The surface covered by this antibody Fv was formed mainly by a helix, a neighbouring strand and their adjoining loops, on a DUF3509 domain-containing protein from Pseudomonadaceae. Every structure here was modelled, and every verdict on binding was a prediction from those models rather than a measurement.

The target sequence was: MENPFKRISDVFQPDYNVNFCIEKPDGTILLTLTDAAGVAVKRFISASQWRDQQQLEQLITSLHYCLAIERGRELPRDSIAV

The starting design was: VH: QVQLQESGPGLVKPSETLSLTCTVSGFSISSRSSHWVRQAPGKGLEWLGVISGSGNTYYNTPFTSRLTISVDTSKNQFSLKLSSVTAADTAVYYCARIRVQVFDHWGQGTLVTVSS VL: EIVLTQSPDFQSVTPKEKVTITCRASQSDGVELHWYQQKPDQSPKLLIKHADERESGIPSRFSGSGSGTDFTLTINSLEAEDAATYYCQQSYNGHFTFGQGTKLEIK

Co-folded model of the target and the binder:
Amino acid sequence: MENPFKRISDVFQPDYNVNFCIEKPDGTILLTLTDAAGVAVKRFISASQWRDQQQLEQLITSLHYCLAIERGRELPRDSIAV
Amino acid sequence: QVQLQESGPGLVKPSETLSLTCTVSGFSISSRSSHWVRQAPGKGLEWLGVISGSGNTYYNTPFTSRLTISVDTSKNQFSLKLSSVTAADTAVYYCARIRVQVFDHWGQGTLVTVSS
Amino acid sequence: EIVLTQSPDFQSVTPKEKVTITCRASQSDGVELHWYQQKPDQSPKLLIKHADERESGIPSRFSGSGSGTDFTLTINSLEAEDAATYYCQQSYNGHFTFGQGTKLEIK
């Protein structure tokens, strides 16, 4: 099993400062992604999200959409699941 | 002093196109995504869609066939067109700014009534 | 689509009392939840962002809490000007949905 925080960092570090902060003993982590324009995303990551590979990949997908909206970029096709 | 202000006709006939403009001051719309939200009388809030300063758009699923959002960065304005309107489109229409996934500033809203 | 269900739909309250409004999300993970106040004939006003972070200028009697699927807005000593409709909002996958609203009235 890959390190989930390394996975997140590898995806986003080229374009963002990636910060993880331990919020609670239950494994909840606050993720902050920051670029030159400031904070782009703040997201709580639950233990179930970073422990489960499928949920981790859903989280990463969700972050891409949030970043696209926040910065006004084109969203990935068919990836806007409502 | 961030301000957003909606303008446009308050009465639209069924089957025609609803058209609104949001004029923005206190920040450049090229630096943020610009959003439209509506609220039918006595009902809750409904997000319609978003445009970037470069013209990239995303529309909420029920509106993908009828909604067009456009931007004019030189005037610091963005606009909404909703085609083929019915009485169900009667609502107060708000423009709003996003900041870190929250709507931190809203226009006053403008009521648009769809009526014969 | 993430559905947000608020409770109660309506509550009549006495000034100085503690008020609790809940918002339940249809998914437990990935939800970032925010709270807005809307007075009659006014636009919504941001109160609480990211579940528990009070927006600048919001009185300390307002607080938020919750995680997973269950989120709460608390008003710790209701004042008359707090009569309004309250909405929760989420921003999962760059998509935005609102709860149906909770109307507070002063008795």

Numbering ran sequentially along each chain; binder residues carry VH or VL, and bare residue names belong to the target. Each design was built on the best so far, called the reference, and compared with it.

With Y to S at position 58 of VH, interaction with the target was predicted to be disfavoured. This CDR-H2 tyrosine had rested against L75 and I80, whereas serine only grazed L75 and S79. The ring probably supplied hydrophobic surface that serine could not replace.

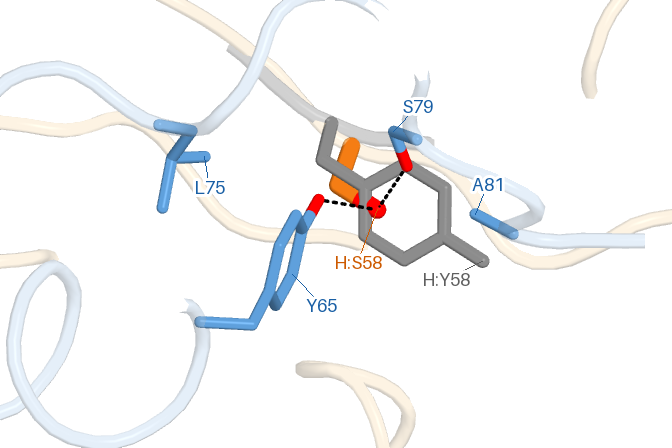
VH Y to S at position 58 near Y65, L75, S79 and A81, with the old side chain gray, the new orange and the target blue. In every panel, a dashed line is a polar contact in that particular model; the text goes by what most predictions agree on, which may be fewer bonds.

Two VL mutations, G to D at position 30 and E to W at position 32, were expected to weaken the complex greatly. In CDR-L1, the glutamate had hydrogen-bonded to the F44 backbone, while the glycine lay near R43 and Q49. The variant could not be placed reliably, and neither mutation could be blamed alone.

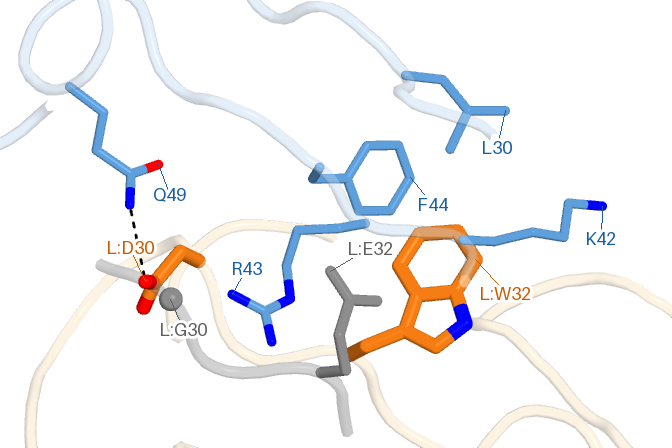
VL G to D at position 30 and E to W at position 32, with K42, R43, F44 and Q49.

Once D to V at position 29 of VL was made, the binder was predicted to bind more tightly, and this became the reference. The CDR-L1 aspartate had hydrogen-bonded to S46 and S48; valine kept no stable contact. However, the binder shifted, with VH S33 gaining a bond to the E70 backbone and VH H35 one to the I69 backbone, so the benefit may have been indirect.

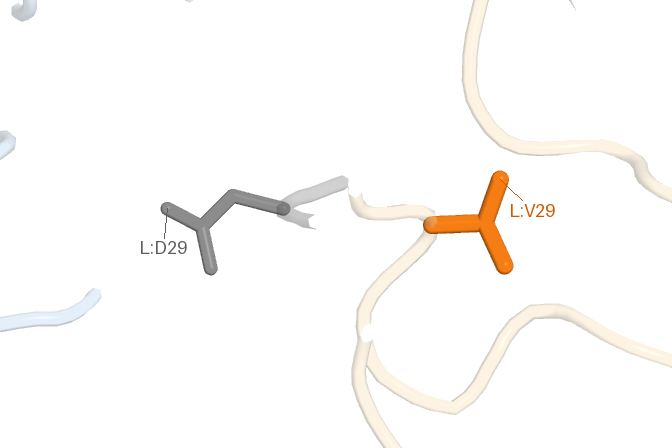
VL D to V at position 29, with the old binder overlaid on the new pose.

Under G to M at position 94 of VL, the modelled interaction was strongly disfavoured. The CDR-L3 glycine had brushed Y65 and I69, and methionine gave no trustworthy arrangement. Perhaps the loop needed glycine's small size or backbone freedom.

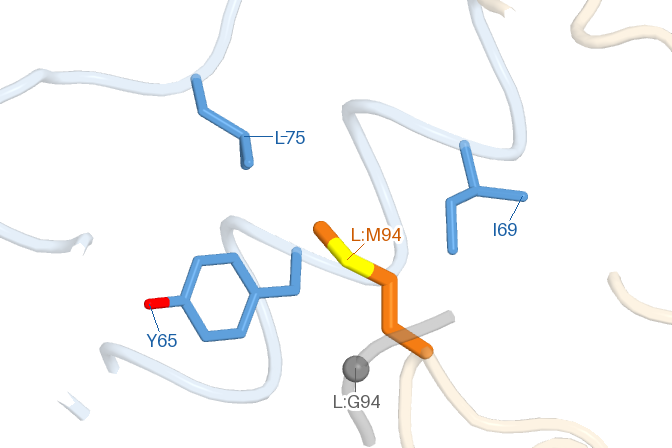
VL G to M at position 94, with Y65, I69 and L75.

S to Y at position 33 of VH was expected to weaken the complex sharply. This CDR-H1 serine had bonded to the backbones of I69 and E70 and touched R71. Tyrosine left the pose uncertain, plausibly because a ring could not fit so close to the helix.

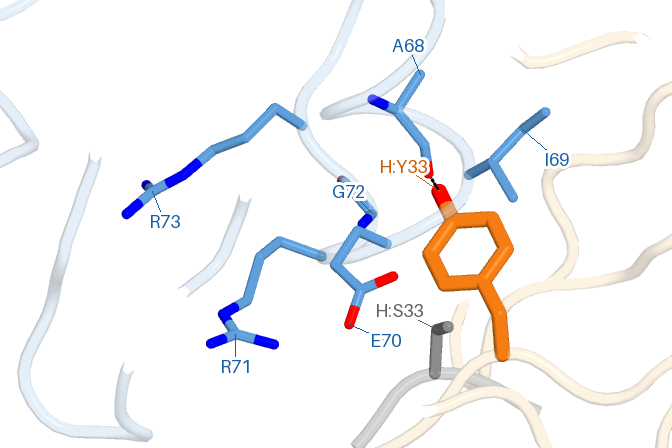
VH S to Y at position 33, beside A68 through R73.

After S to D at position 91 of VL, the binder was predicted to hold more loosely. Both side chains made only glancing contact from CDR-L3, but the bonds from VH S33 to E70 and VH H35 to I69 disappeared. The added charge may have disturbed the fit indirectly.

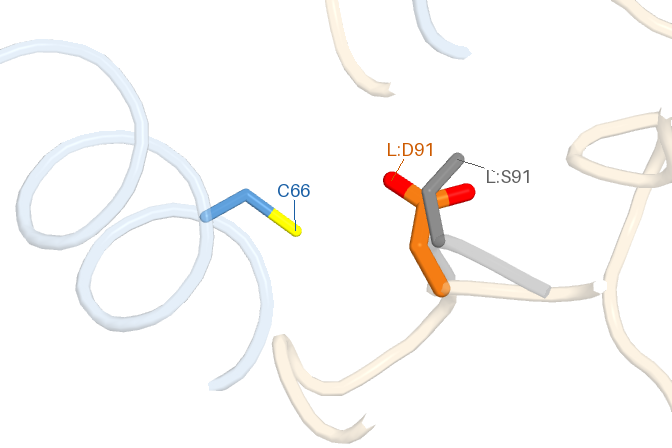
VL S to D at position 91, with C66.

With I to W at position 98 and R to A at position 99 of VH, interaction was computed to be less favourable. In CDR-H3, tryptophan kept isoleucine's packing against E70 and added a hydrogen bond, while alanine, like arginine, hardly reached it. The same VH S33 and VH H35 bonds were lost, a possible cost that could not be assigned to either mutation.

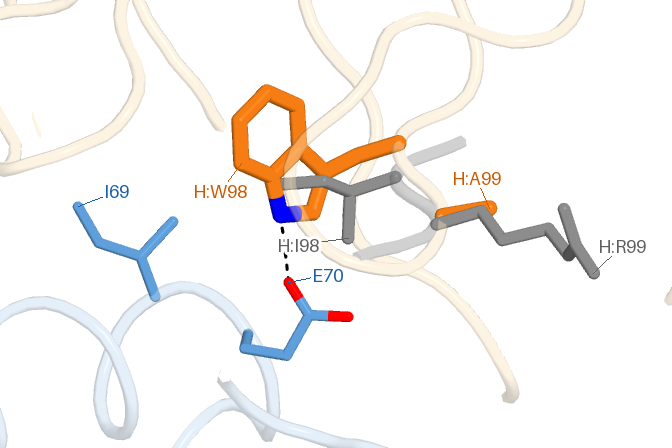
VH I to W at position 98 and R to A at position 99, with I69 and E70.

V to Y at position 100 of VH was expected to leave the complex much weaker. The CDR-H3 valine had leaned on V39 while its backbone bonded to E70. No dependable pose emerged with tyrosine, suggesting limited room.

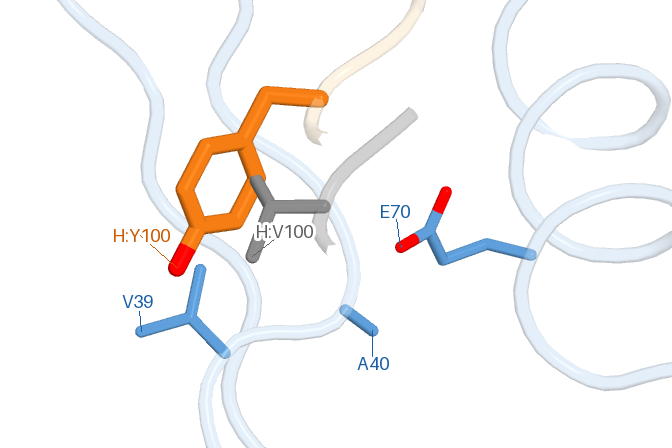
VH V to Y at position 100, with V39, A40 and E70.

Given N to S at position 56 of VH and G to L at position 94 of VL, predicted binding loosened. Both sites had made only faint contact. Now the CDR-H2 serine engaged E74 and L75, and leucine met I69, but the binder moved and VH S33 lost its hold on E70 and R71. The new contacts apparently did not repay that rearrangement.

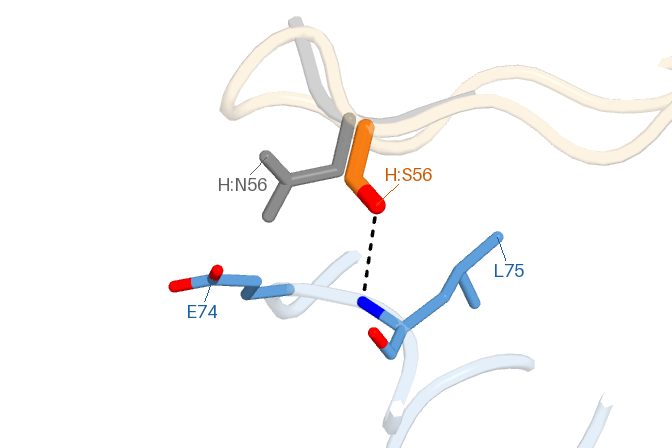
VH N to S at position 56, with E74 and L75.

Under Y to F at position 92 of VL, interaction was predicted to be disfavoured. The CDR-L3 tyrosine had lain against R43 and hydrogen-bonded to Q49; phenylalanine settled against S62 in a shifted pose. The missing hydroxyl had probably helped position the loop.

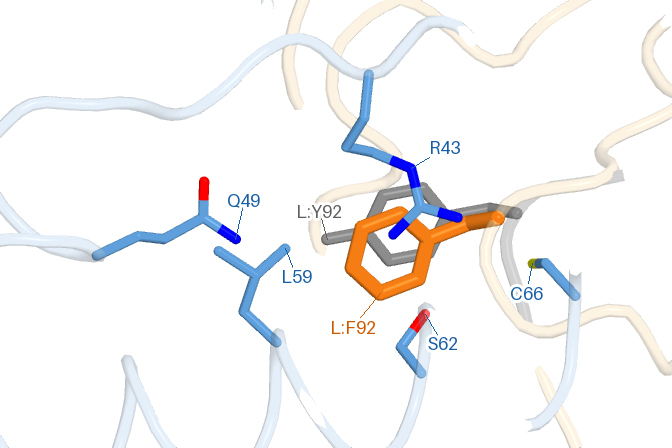
VL Y to F at position 92, with R43, Q49 and S62.

F to L at position 96 of VL was expected to strengthen the complex, and it was carried forward. Both residues packed against I69 from CDR-L3. A smaller hydrophobic group may have fitted more comfortably, but the unchanged contacts did not explain the gain.

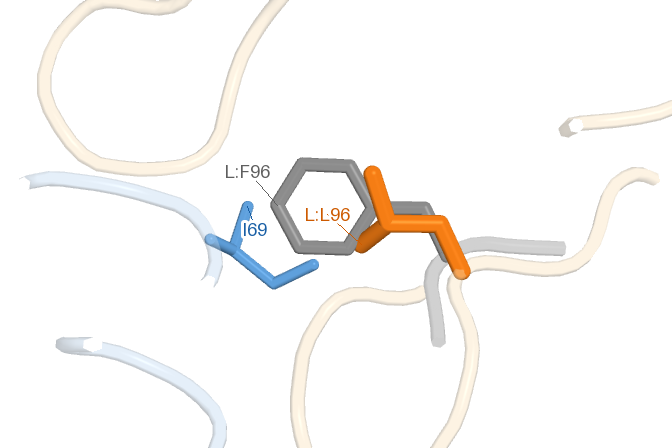
VL F to L at position 96, with I69.

Once V to G at position 100 of VH was introduced, the modelled binder held less tightly. The backbone bond to E70 survived, but the packing against V39 went. Together with the tyrosine result, this suggested a site suited to a compact hydrophobic side chain.

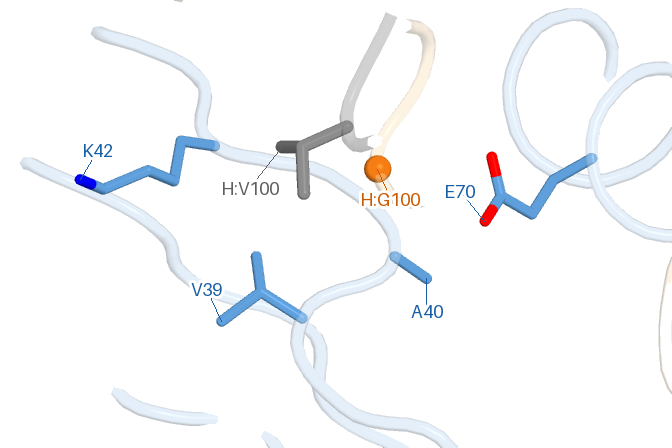
VH V to G at position 100, with V39, A40, K42 and E70.

With I to L at position 98 of VH, predicted interaction was essentially unaffected, and the reference stood. Leucine reached I69 as well as E70, while VH Q101 lost its packing against C66, perhaps an even trade.

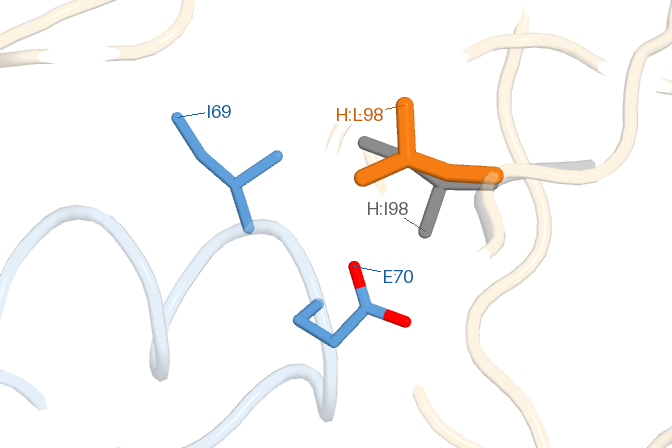
VH I to L at position 98, with I69 and E70.

V to I at position 31 of VL was expected to make the complex stronger, and it joined the reference. Both CDR-L1 residues sat against F44. Isoleucine's extra carbon may have covered that ring better, although VH Q101 lost a hydrogen bond to E70.

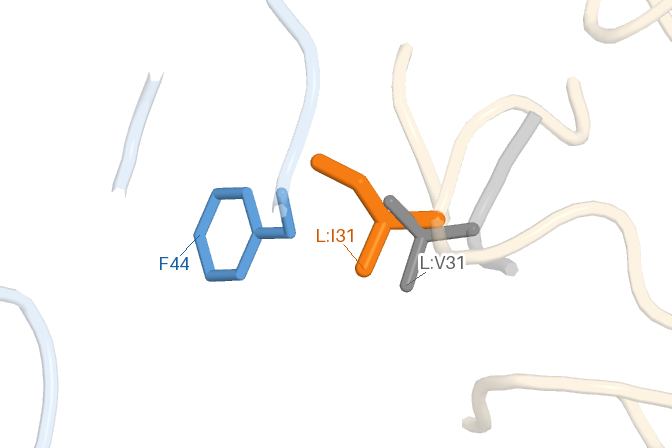
VL V to I at position 31, with F44.

After Y to D at position 92 of VL, the binder was predicted to bind far more loosely. Aspartate formed a salt bridge with R43 and bonded to S62, but gave up tyrosine's packing on both and its bond to Q49. Charge pairing seemed a poor substitute for the ring and its hydroxyl.

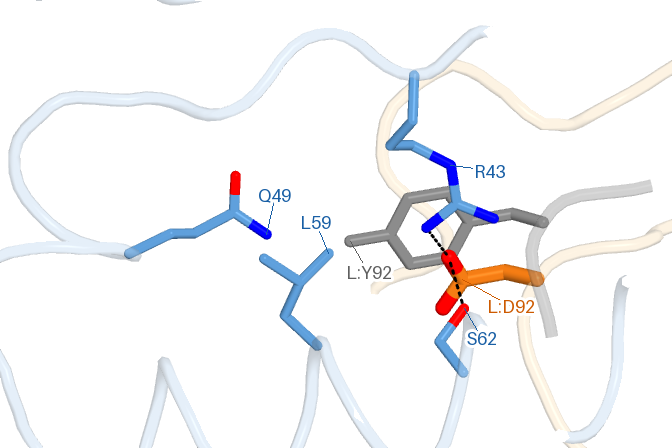
VL Y to D at position 92, with R43, Q49, L59 and S62.

Under I to Y at position 98 of VH and H to P at position 95 of VL, the computed interaction was favoured, and both were kept. Tyrosine spanned I69 and E70, where isoleucine had met only E70. In CDR-L3, histidine had skimmed I69, and proline made no lasting contact. Broader packing or a stiffer loop could have helped, but neither mutation was tested alone.

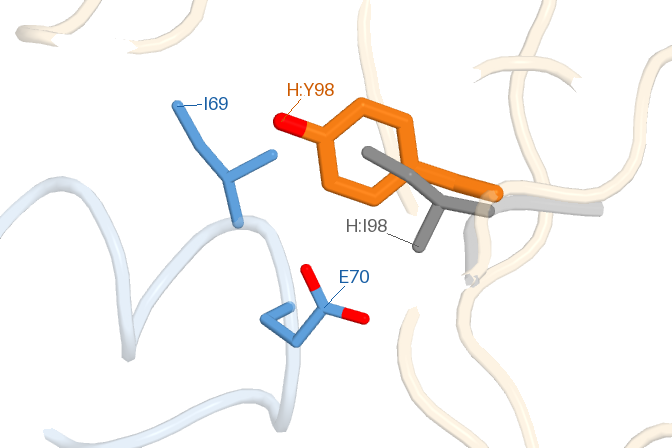
VH I to Y at position 98, with I69 and E70.

That design was the best overall, with a confidently modelled interface and predicted binding far better than at the start. It carried VH Y98 together with VL V29, VL I31, VL P95 and VL L96.

Its sequence was: VH: QVQLQESGPGLVKPSETLSLTCTVSGFSISSRSSHWVRQAPGKGLEWLGVISGSGNTYYNTPFTSRLTISVDTSKNQFSLKLSSVTAADTAVYYCARYRVQVFDHWGQGTLVTVSS VL: EIVLTQSPDFQSVTPKEKVTITCRASQSVGIELHWYQQKPDQSPKLLIKHADERESGIPSRFSGSGSGTDFTLTINSLEAEDAATYYCQQSYNGPLTFGQGTKLEIK

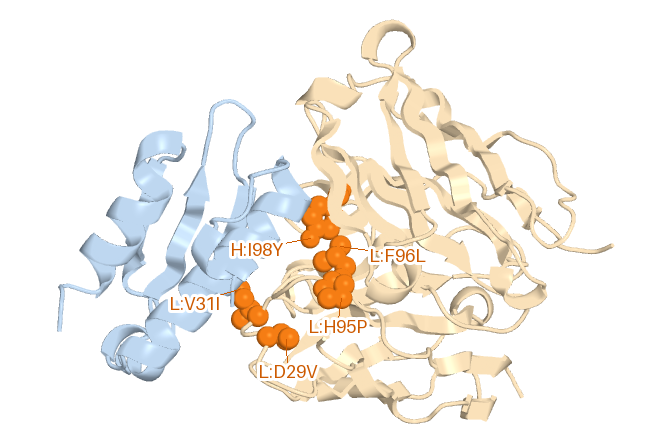
The final complex, with the target pale blue, the binder pale orange and the mutated side chains as orange spheres.

Along the helix, the predictions favoured a small hydrogen-bonding residue at VH position 33 and packing around I69 from VH Y58 and VL L96, joined by VH Y98 when paired with VL P95. Along the strand, they favoured moderately sized aliphatic side chains, VH V100 against V39 and VL I31 against F44. Between the two, VL Y92 appeared to need both ring and hydroxyl to engage R43, Q49 and S62.

They argued against tyrosine at VH positions 33 and 100, against enlarging VL G94, and against trimming VH Y58 to serine or VH V100 to glycine. Aspartate fared worse than the alternatives at VL positions 29, 91 and 92. In these models, well-fitted packing generally seemed to matter more than an added hydrogen bond or salt bridge.